# Mutations in a nanobody designed against a Rhynchospora dirigent protein

The starting design was a 121-residue nanobody (VHH) modelled against a dirigent protein from Rhynchospora, with its CDR2 loop resting on the target's strands and CDR1 and CDR3 against neighbouring loops. All structures and binding effects described here were computed, not measured, and may be mistaken.

Target sequence, possibly a single domain: MSTFTTTVVENKLELVLYLHHIYNGDNATQKIVVQPNGVNSFGSIVAQDWPCYNNLDVSGAKLIARAQGTHTMTSKSGALSWYNSFSLLFQDGSRFPGSTLEVKGINVTEGEWSIVGGTGEFTNAQGTIYKSTVKTMANVDIVKITIHATYKPTKAGN

Starting nanobody: QVQLVESGGGLVQPGGSLRLSCAASGILKNVYSTGWYRQAPGKQRELVARSIFMVPPGYADSVKGRFTISRDNDKSTVYLQMNSLKPEDTAVYYCNIKQQPKGKVTYEDSWGQGTQVTVSS

Predicted complex (target, then binder):
């Protein structure tokens, strides 16, 4: 019986960002696009563009990524399960402009989203995003997201 | 669970405004949703407005554009701003807060005892 040993070289991304979640108003970072029956009902769809900064204090902070996608109310039982699917699109202020992490999960107040893929420099990415709300104001939540991803190298030093 | 007390109801003329408050007995942690319901005499309780974590606030069609839900965590208080009030808005208004264990899709509901809103000339 022969045994094969394979060495896999993987890059790691360890990154903390602060996601801005503005619920309504002219500066809202999300919008209801489908609301079939009543308030936040089964089948409701929300589009989002959540900016993510490198510092909690936006004064002087850089925009690193945008969480762009949708979340959908997918529970008929009243459990209020909002299924979130988005690309975390890295911006010019980052080391990875134009690359994405592909993210899925049910929204919970504190816990994880799953990284299920990526594009550009993050092809074959996997991992988790742990989220926790760190500041709440009248119409805004600021959510600390802690990204732990692995991905395969594409080209050395790019 | 937390104890909730509504206030700010009363008698108002059509076209008027009221601001309802819902004060919680302690620091609100792991709040998944906040909501306002109403129940008119002889009718079932209906959802009026709800804010869900990471979701834009939702409103019943009958109040959309006139009512605004908001929250002040420093005061552990949820608000309903009601503008352009109509006689059909007359009801007892109840606040609801759903709190959630970390990482779980489960909730504990807390309800207030209600505050009367009467819109009449």
């Amino acid at each position: 019986m022969s045994t094969f040993t394979t060495t896999v070289v993987e890059n790691k991304l360890e990154l903390v960002l602060y996601l801005h979640h503005i619920y309504n108003g002219d500066n809202a970072t999300q919008k209801i696009v489908v609301q079939p029956n009543g308030v936040n009902s089964f089948g409701s769809i929300v589009a989002q563009d959540w900016p993510c900064y490198n510092n909690l204090d936006v004064s002087g902070a850089k925009l690193i990524a945008r969480a762009q996608g949708t979340h959908t109310m997918t529970s008929k039982s009243g459990a209020l399960s909002w299924y979130n699917s988005f690309s975390l699109l890295f911006q010019d202020g980052s080391r990875f402009p134009g690359s994405t992490l592909e993210v899925k999960g049910i929204n919970v107040t504190e816990g994880e989203w799953s990284i299920v893929g990526g594009t550009g420099e993050f092809t074959n990415a996997q991992g988790t995003i742990y989220k926790s709300t760190v500041k709440t104001m009248a119409n805004v939540d600021i959510v600390k997201i802690t990204i732990h991803a692995t991905y395969k190298p594409t080209k050395a030093g790019n | 669970q937390v104890q909730l007390v509504e206030s700010g109801g009363g008698l108002v003329q059509p076209g008027g405004s009221l601001r309802l408050s819902c004060a919680a007995s302690g620091i609100l942690k792991n709040v998944y949703s906040t909501g306002w319901y109403r129940q008119a005499p002889g009718k079932q309780r209906e959802l009026v407005a709800r804010s869900i974590f990471m979701v834009p606030p939702g409103y019943a069609d009958s109040v959309k554009g006139r009512f605004t839900i908001s929250r002040d965590n420093d005061k552990s208080t949820v608000y309903l701003q009601m503008n352009s009030l109509k006689p059909e808005d007359t009801a007892v208004y109840y606040c609801n807060i759903k709190q959630q264990p970390k990482g779980k899709v489960t909730y504990e509901d807390s309800w207030g005892q209600g505050t009367q809103v009467t819109v009449s000339s």

Residues are numbered sequentially along each chain, not by an antibody scheme. In CDR2, the binder's I52, F53, M54, V55 and P56 formed a hydrophobic stretch that met target residues including H21, I32, W50, W82 and W113. Binder Y32 and Y107 hydrogen-bonded to the backbone of the target loop around L80, while CDR3 residues from Q100 to V105 lay along the target segment from I106 to E110. Each variant was made from, and compared with, the best design up to that point, called the reference.

## M54Q

M54Q, in CDR2, reduced predicted binding. The methionine had nestled among target H21, W50, N107 and W113, with its backbone hydrogen-bonded to H21 and H71. With glutamine, the complex could not be modelled reliably. The two side chains have similar reach, so the likely problem was placing a polar amide in largely aromatic surroundings.

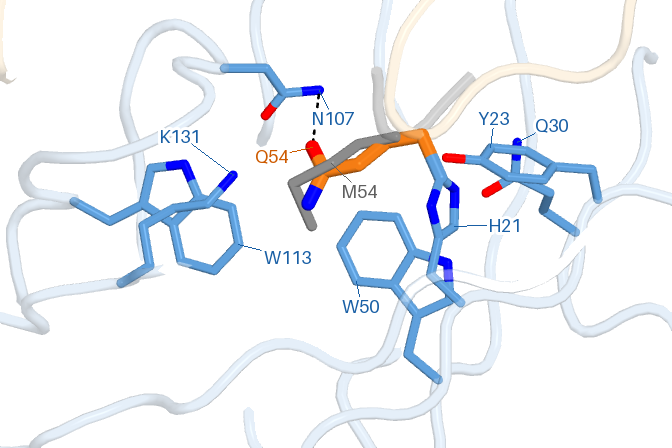
Binder M54Q near target H21, W50, N107 and W113, with the old side chain in gray, the new one in orange and target residues in blue. Dashes in these pictures mark polar contacts in a single prediction; the text follows the consensus of the predictions, so the two can differ.

## Y32F

The CDR1 variant Y32F underperformed in silico. The tyrosine had lain against target L80 and T109 and hydrogen-bonded to the L80 backbone, whereas the variant had no dependable placement. Phenylalanine keeps the ring and lacks only the hydroxyl, which suggests that this hydrogen bond helped locate the binder.

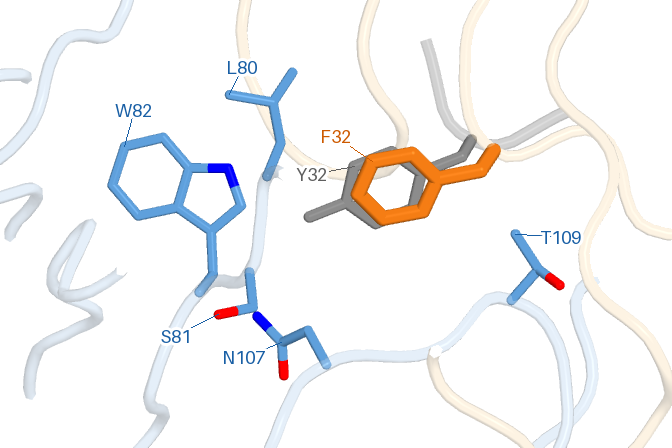
Binder Y32F beside target L80, S81 and T109.

## G58W

With G58W in CDR2, predicted affinity fell. The glycine had only grazed target Q35, V39 and N40, and no trustworthy binding mode emerged for the tryptophan variant. A large side chain may have crowded that target loop or disturbed a backbone shape that depended on glycine.

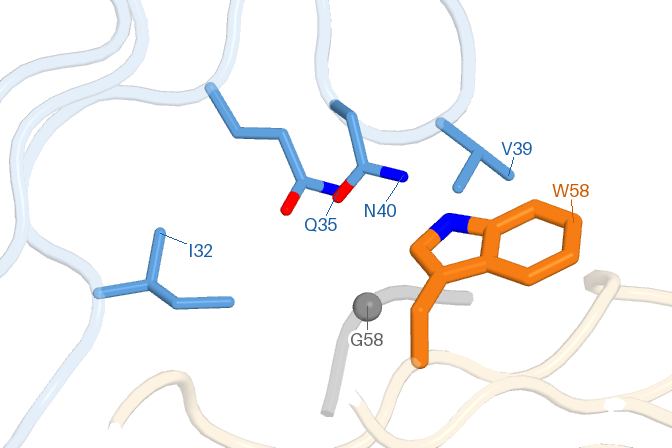
Binder G58W with target I32, Q35, V39 and N40.

## F53S

F53S came out behind in the prediction. This CDR2 phenylalanine had rested on target V108 and T109, and with serine the binder's position became uncertain. A small polar side chain probably could not cover the same surface.

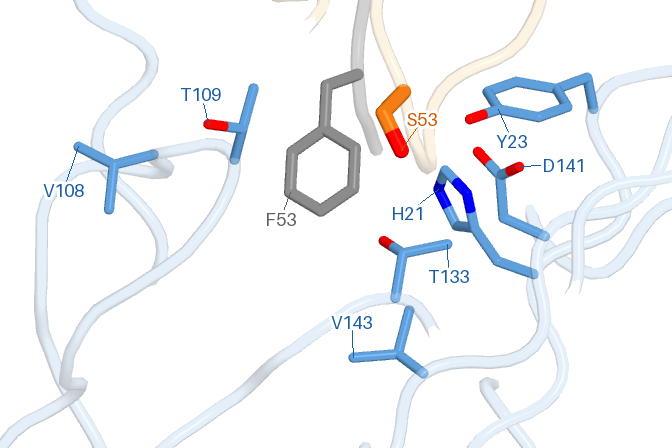
Binder F53S, with the variant superposed on the earlier design's pose, near target H21, Y23, V108 and T109.

## Y59D

Y59D, also in CDR2, greatly improved predicted binding and became the reference. Both tyrosine and aspartate made only glancing contact with target V39, and the differences appeared elsewhere. Binder F53 gained contact with target N107 and the M54 backbone gained a hydrogen bond to target Y23, while framework L47 lost its contact with V39.

The contacts of residue 59 itself did not explain so large an effect. Removing the ring or introducing a negative charge may have let CDR2 settle more favorably.

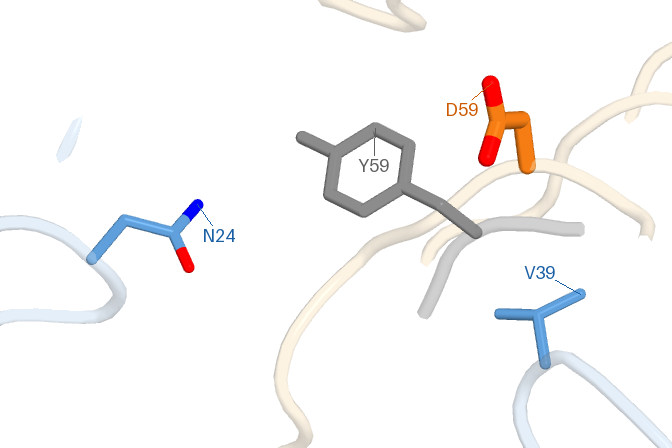
Binder Y59D with target N24 and V39.

## M54T

On the Y59D background, M54T was expected to be a much weaker binder. In this reference, the methionine contacted target L19, H21, W50 and W113, and its backbone hydrogen-bonded to H21, Y23 and H71. The threonine variant yielded no reliable complex. Being short, branched and partly polar, threonine probably could not fill the site. Together with the glutamine result, this suggested a need for both length and nonpolar character.

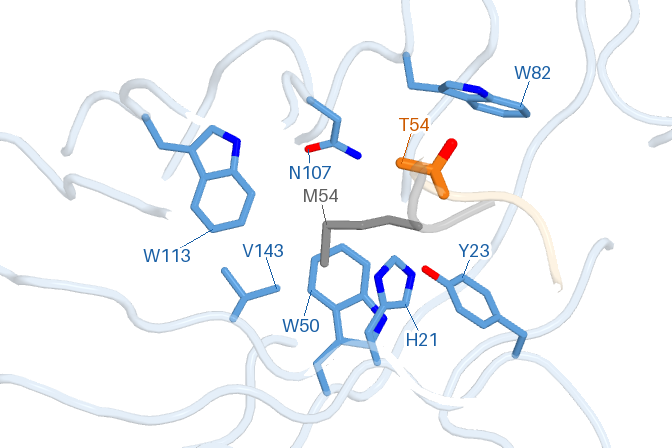
Binder M54T among target H21, Y23, W50 and W113.

## S33L

S33L in CDR1 left predicted binding essentially unchanged and was not carried forward. Leucine, like serine, merely brushed target L80, while binder Y32 and K98 lost their close packing against that residue. The added hydrophobic bulk apparently found no useful surface to cover.

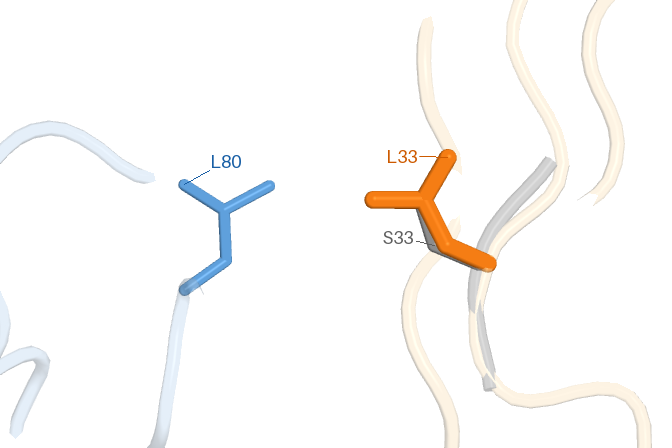
Binder S33L next to target L80.

## M54P

Predicted affinity fell sharply with M54P. The methionine's side-chain contacts and backbone hydrogen bonds gave way to a complex that could not be placed with confidence. Proline is nonpolar but has little reach, restricts the backbone and lacks an amide hydrogen to donate. It may therefore have compromised both the filling of the aromatic site and the bonds to target H21, Y23 and H71.

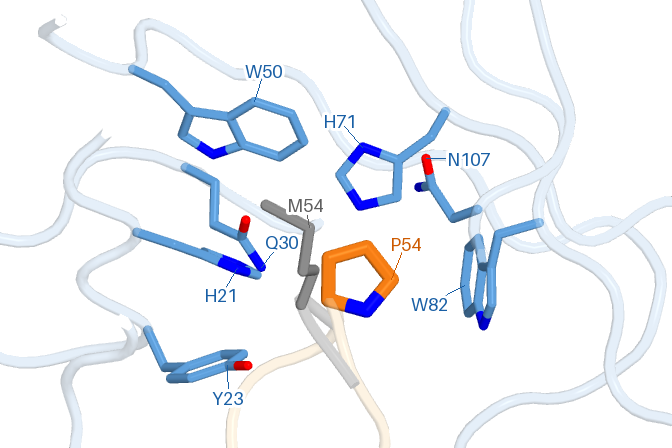
Binder M54P among target H21, Y23, W50 and H71.

## G103S

The CDR3 variant G103S outperformed the reference in silico and replaced it, so later variants carried Y59D/G103S. Serine kept the backbone-to-backbone hydrogen bond that glycine had made with target E110 and added a hydrogen bond to target E112. A small hydroxyl donor suits a nearby carboxylate, and this bond plausibly contributed to the gain.

More distant contacts changed too. The binder's framework R71 gained hydrogen bonds to the backbone of target M137 and A138 and came to rest against A138. Binder P57 lost contact with target Y23, and binder N73 with target T136. The benefit may thus have extended beyond the serine's own bond.

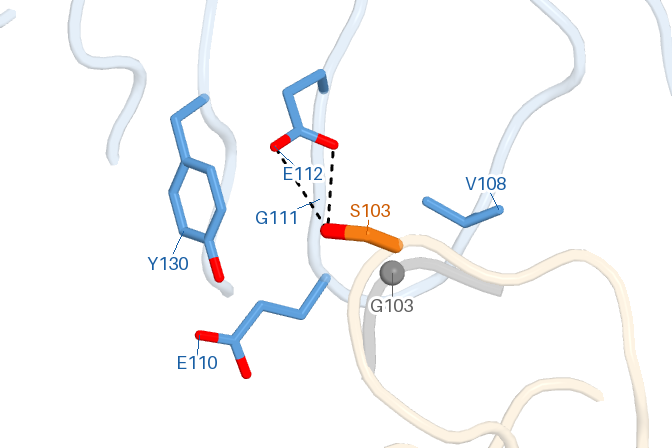
Binder G103S with target E110, G111 and E112.

## V105E

Predicted binding was reduced by V105E in CDR3. Valine had leaned on target I106, but glutamate held no consistent contact, and the bond from binder S103 to target E112 disappeared. The mutation probably removed a useful hydrophobic support, and its charge may also have been unfavorable for a loop lying along the acidic E110 and E112.

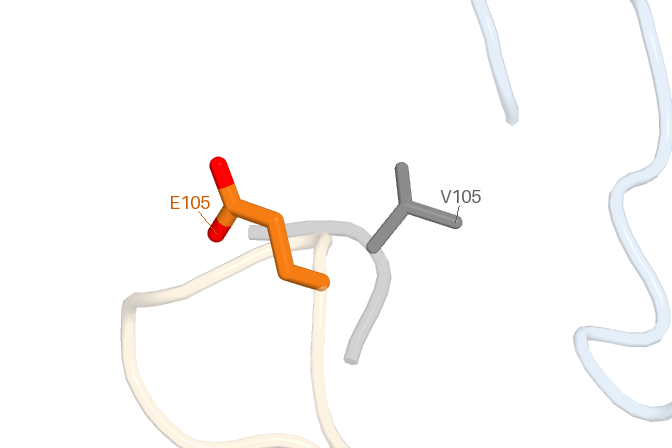
Binder V105E, with the old binder superposed on the new pose and no target residue near enough to be drawn.

## D59E

D59E came out about level in the prediction, and aspartate was retained. Either acid made only marginal contact with target V39. Tolerance of the longer side chain argued against a precise interaction at this position, but did not distinguish whether charge or removal of the tyrosine had produced the earlier gain.

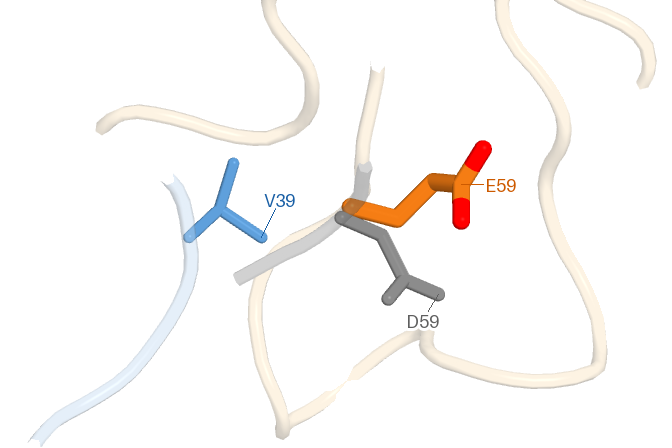
Binder D59E beside target V39.

## P56H

P56H in CDR2 came out far behind in the prediction. Proline had fitted against target Q30, I32 and V46. Histidine instead contacted Y23, N24 and V39, with its backbone hydrogen-bonded to N40, and the binder shifted on the target. Packing was lost between binder R50 and target L80, binder I52 and target W82, and binder M54 and target L19.

The new contacts apparently did not compensate. The compact, rigid proline probably both matched its mostly nonpolar patch and held the neighbouring residues in position.

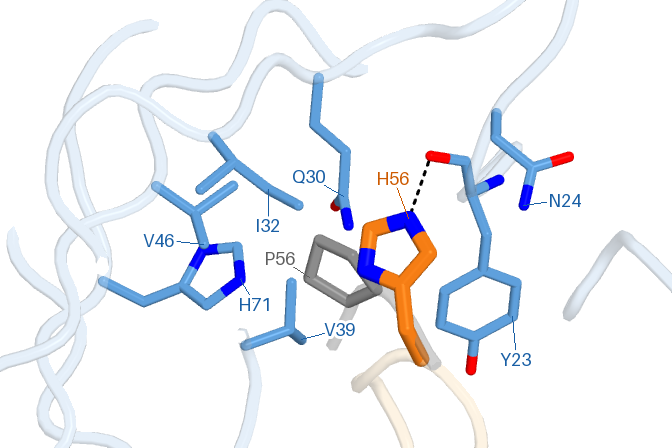
Binder P56H with target Y23, N24, Q30, I32, V39 and V46.

## I52S

The CDR2 mutation I52S strongly reduced predicted binding. Isoleucine had sat against target N40, L80 and W82, whereas serine only skimmed these residues and Y23. Binder Y107 also lost its hydrogen bond to the backbone of target A79. Serine likely left unfilled a space beside the leucine and tryptophan that suited a bulkier aliphatic group.

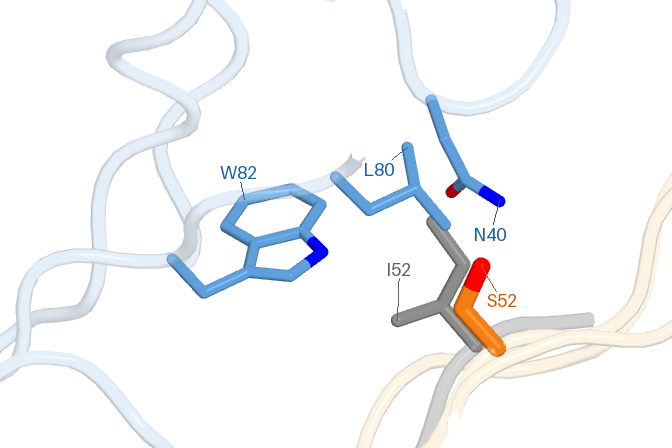
Binder I52S with target N40, L80 and W82.

## G58R

G58R underperformed by a wide margin in silico. Glycine had only just reached target V39 in this reference, and the arginine variant had no well-defined binding mode. Because tryptophan and arginine differ in chemistry but are both large, limited room or a need for glycine's backbone freedom was the likeliest common explanation.

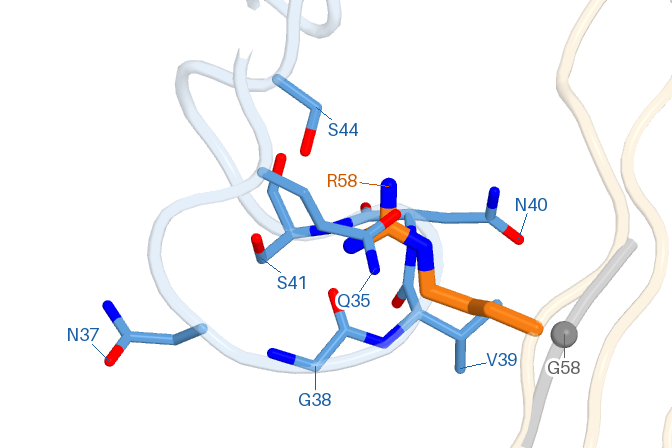
Binder G58R, with the variant superposed on the earlier design's pose, near target Q35, N37, G38, V39 and N40.

## K104W

K104W in CDR3 was expected to bind more weakly. Neither lysine nor tryptophan did more than graze target V108. However, binder K102 lost its packing and salt bridge with target E110, and S103 lost its backbone hydrogen bond to the same residue. The bulky ring may have reshaped the loop, and removing a positive charge near an acidic patch may have added to the cost.

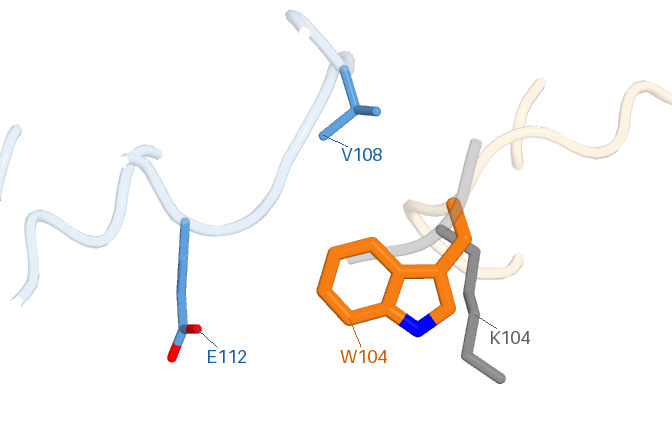
Binder K104W with target V108 and E112.

## Y59D/G103S

The best design overall was Y59D/G103S. It was predicted to bind far better than the starting nanobody, and its interface was modelled with confidence.

Final nanobody: QVQLVESGGGLVQPGGSLRLSCAASGILKNVYSTGWYRQAPGKQRELVARSIFMVPPGDADSVKGRFTISRDNDKSTVYLQMNSLKPEDTAVYYCNIKQQPKSKVTYEDSWGQGTQVTVSS

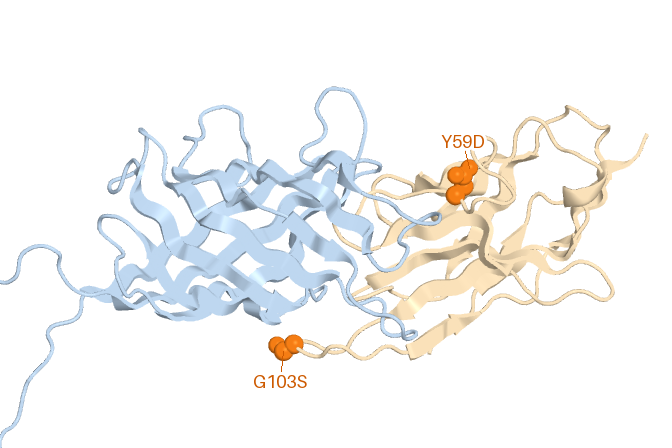
The whole final complex, with the target in pale blue, the binder in pale orange and the side chains that differ from the start as orange spheres.

Against this target, the predictions favored a closely fitted hydrophobic CDR2. Position 54 called for a long, flexible, nonpolar side chain among target L19, H21, W50 and W113, with its backbone free to hydrogen-bond. Around it, they favored an aliphatic residue at 52 against target L80 and W82, an aromatic ring at 53 over V108 and T109, and proline at 56 against I32 and V46.

Around this core, they favored tyrosine at binder position 32 to bond to the target L80 backbone, a small hydroxyl at 103 for target E112, and a nonpolar residue at 105 for target I106. Either acidic residue suited position 59. Binder K102 and R71 formed modelled salt bridges with target E110 and D141, respectively, although neither binder position was mutated.

The predictions disfavored shortening the hydrophobic CDR2 side chains or making them polar, an acid at 105, and large replacements at 58 or 104. Those last two positions showed that a residue with little target contact could still be costly to change.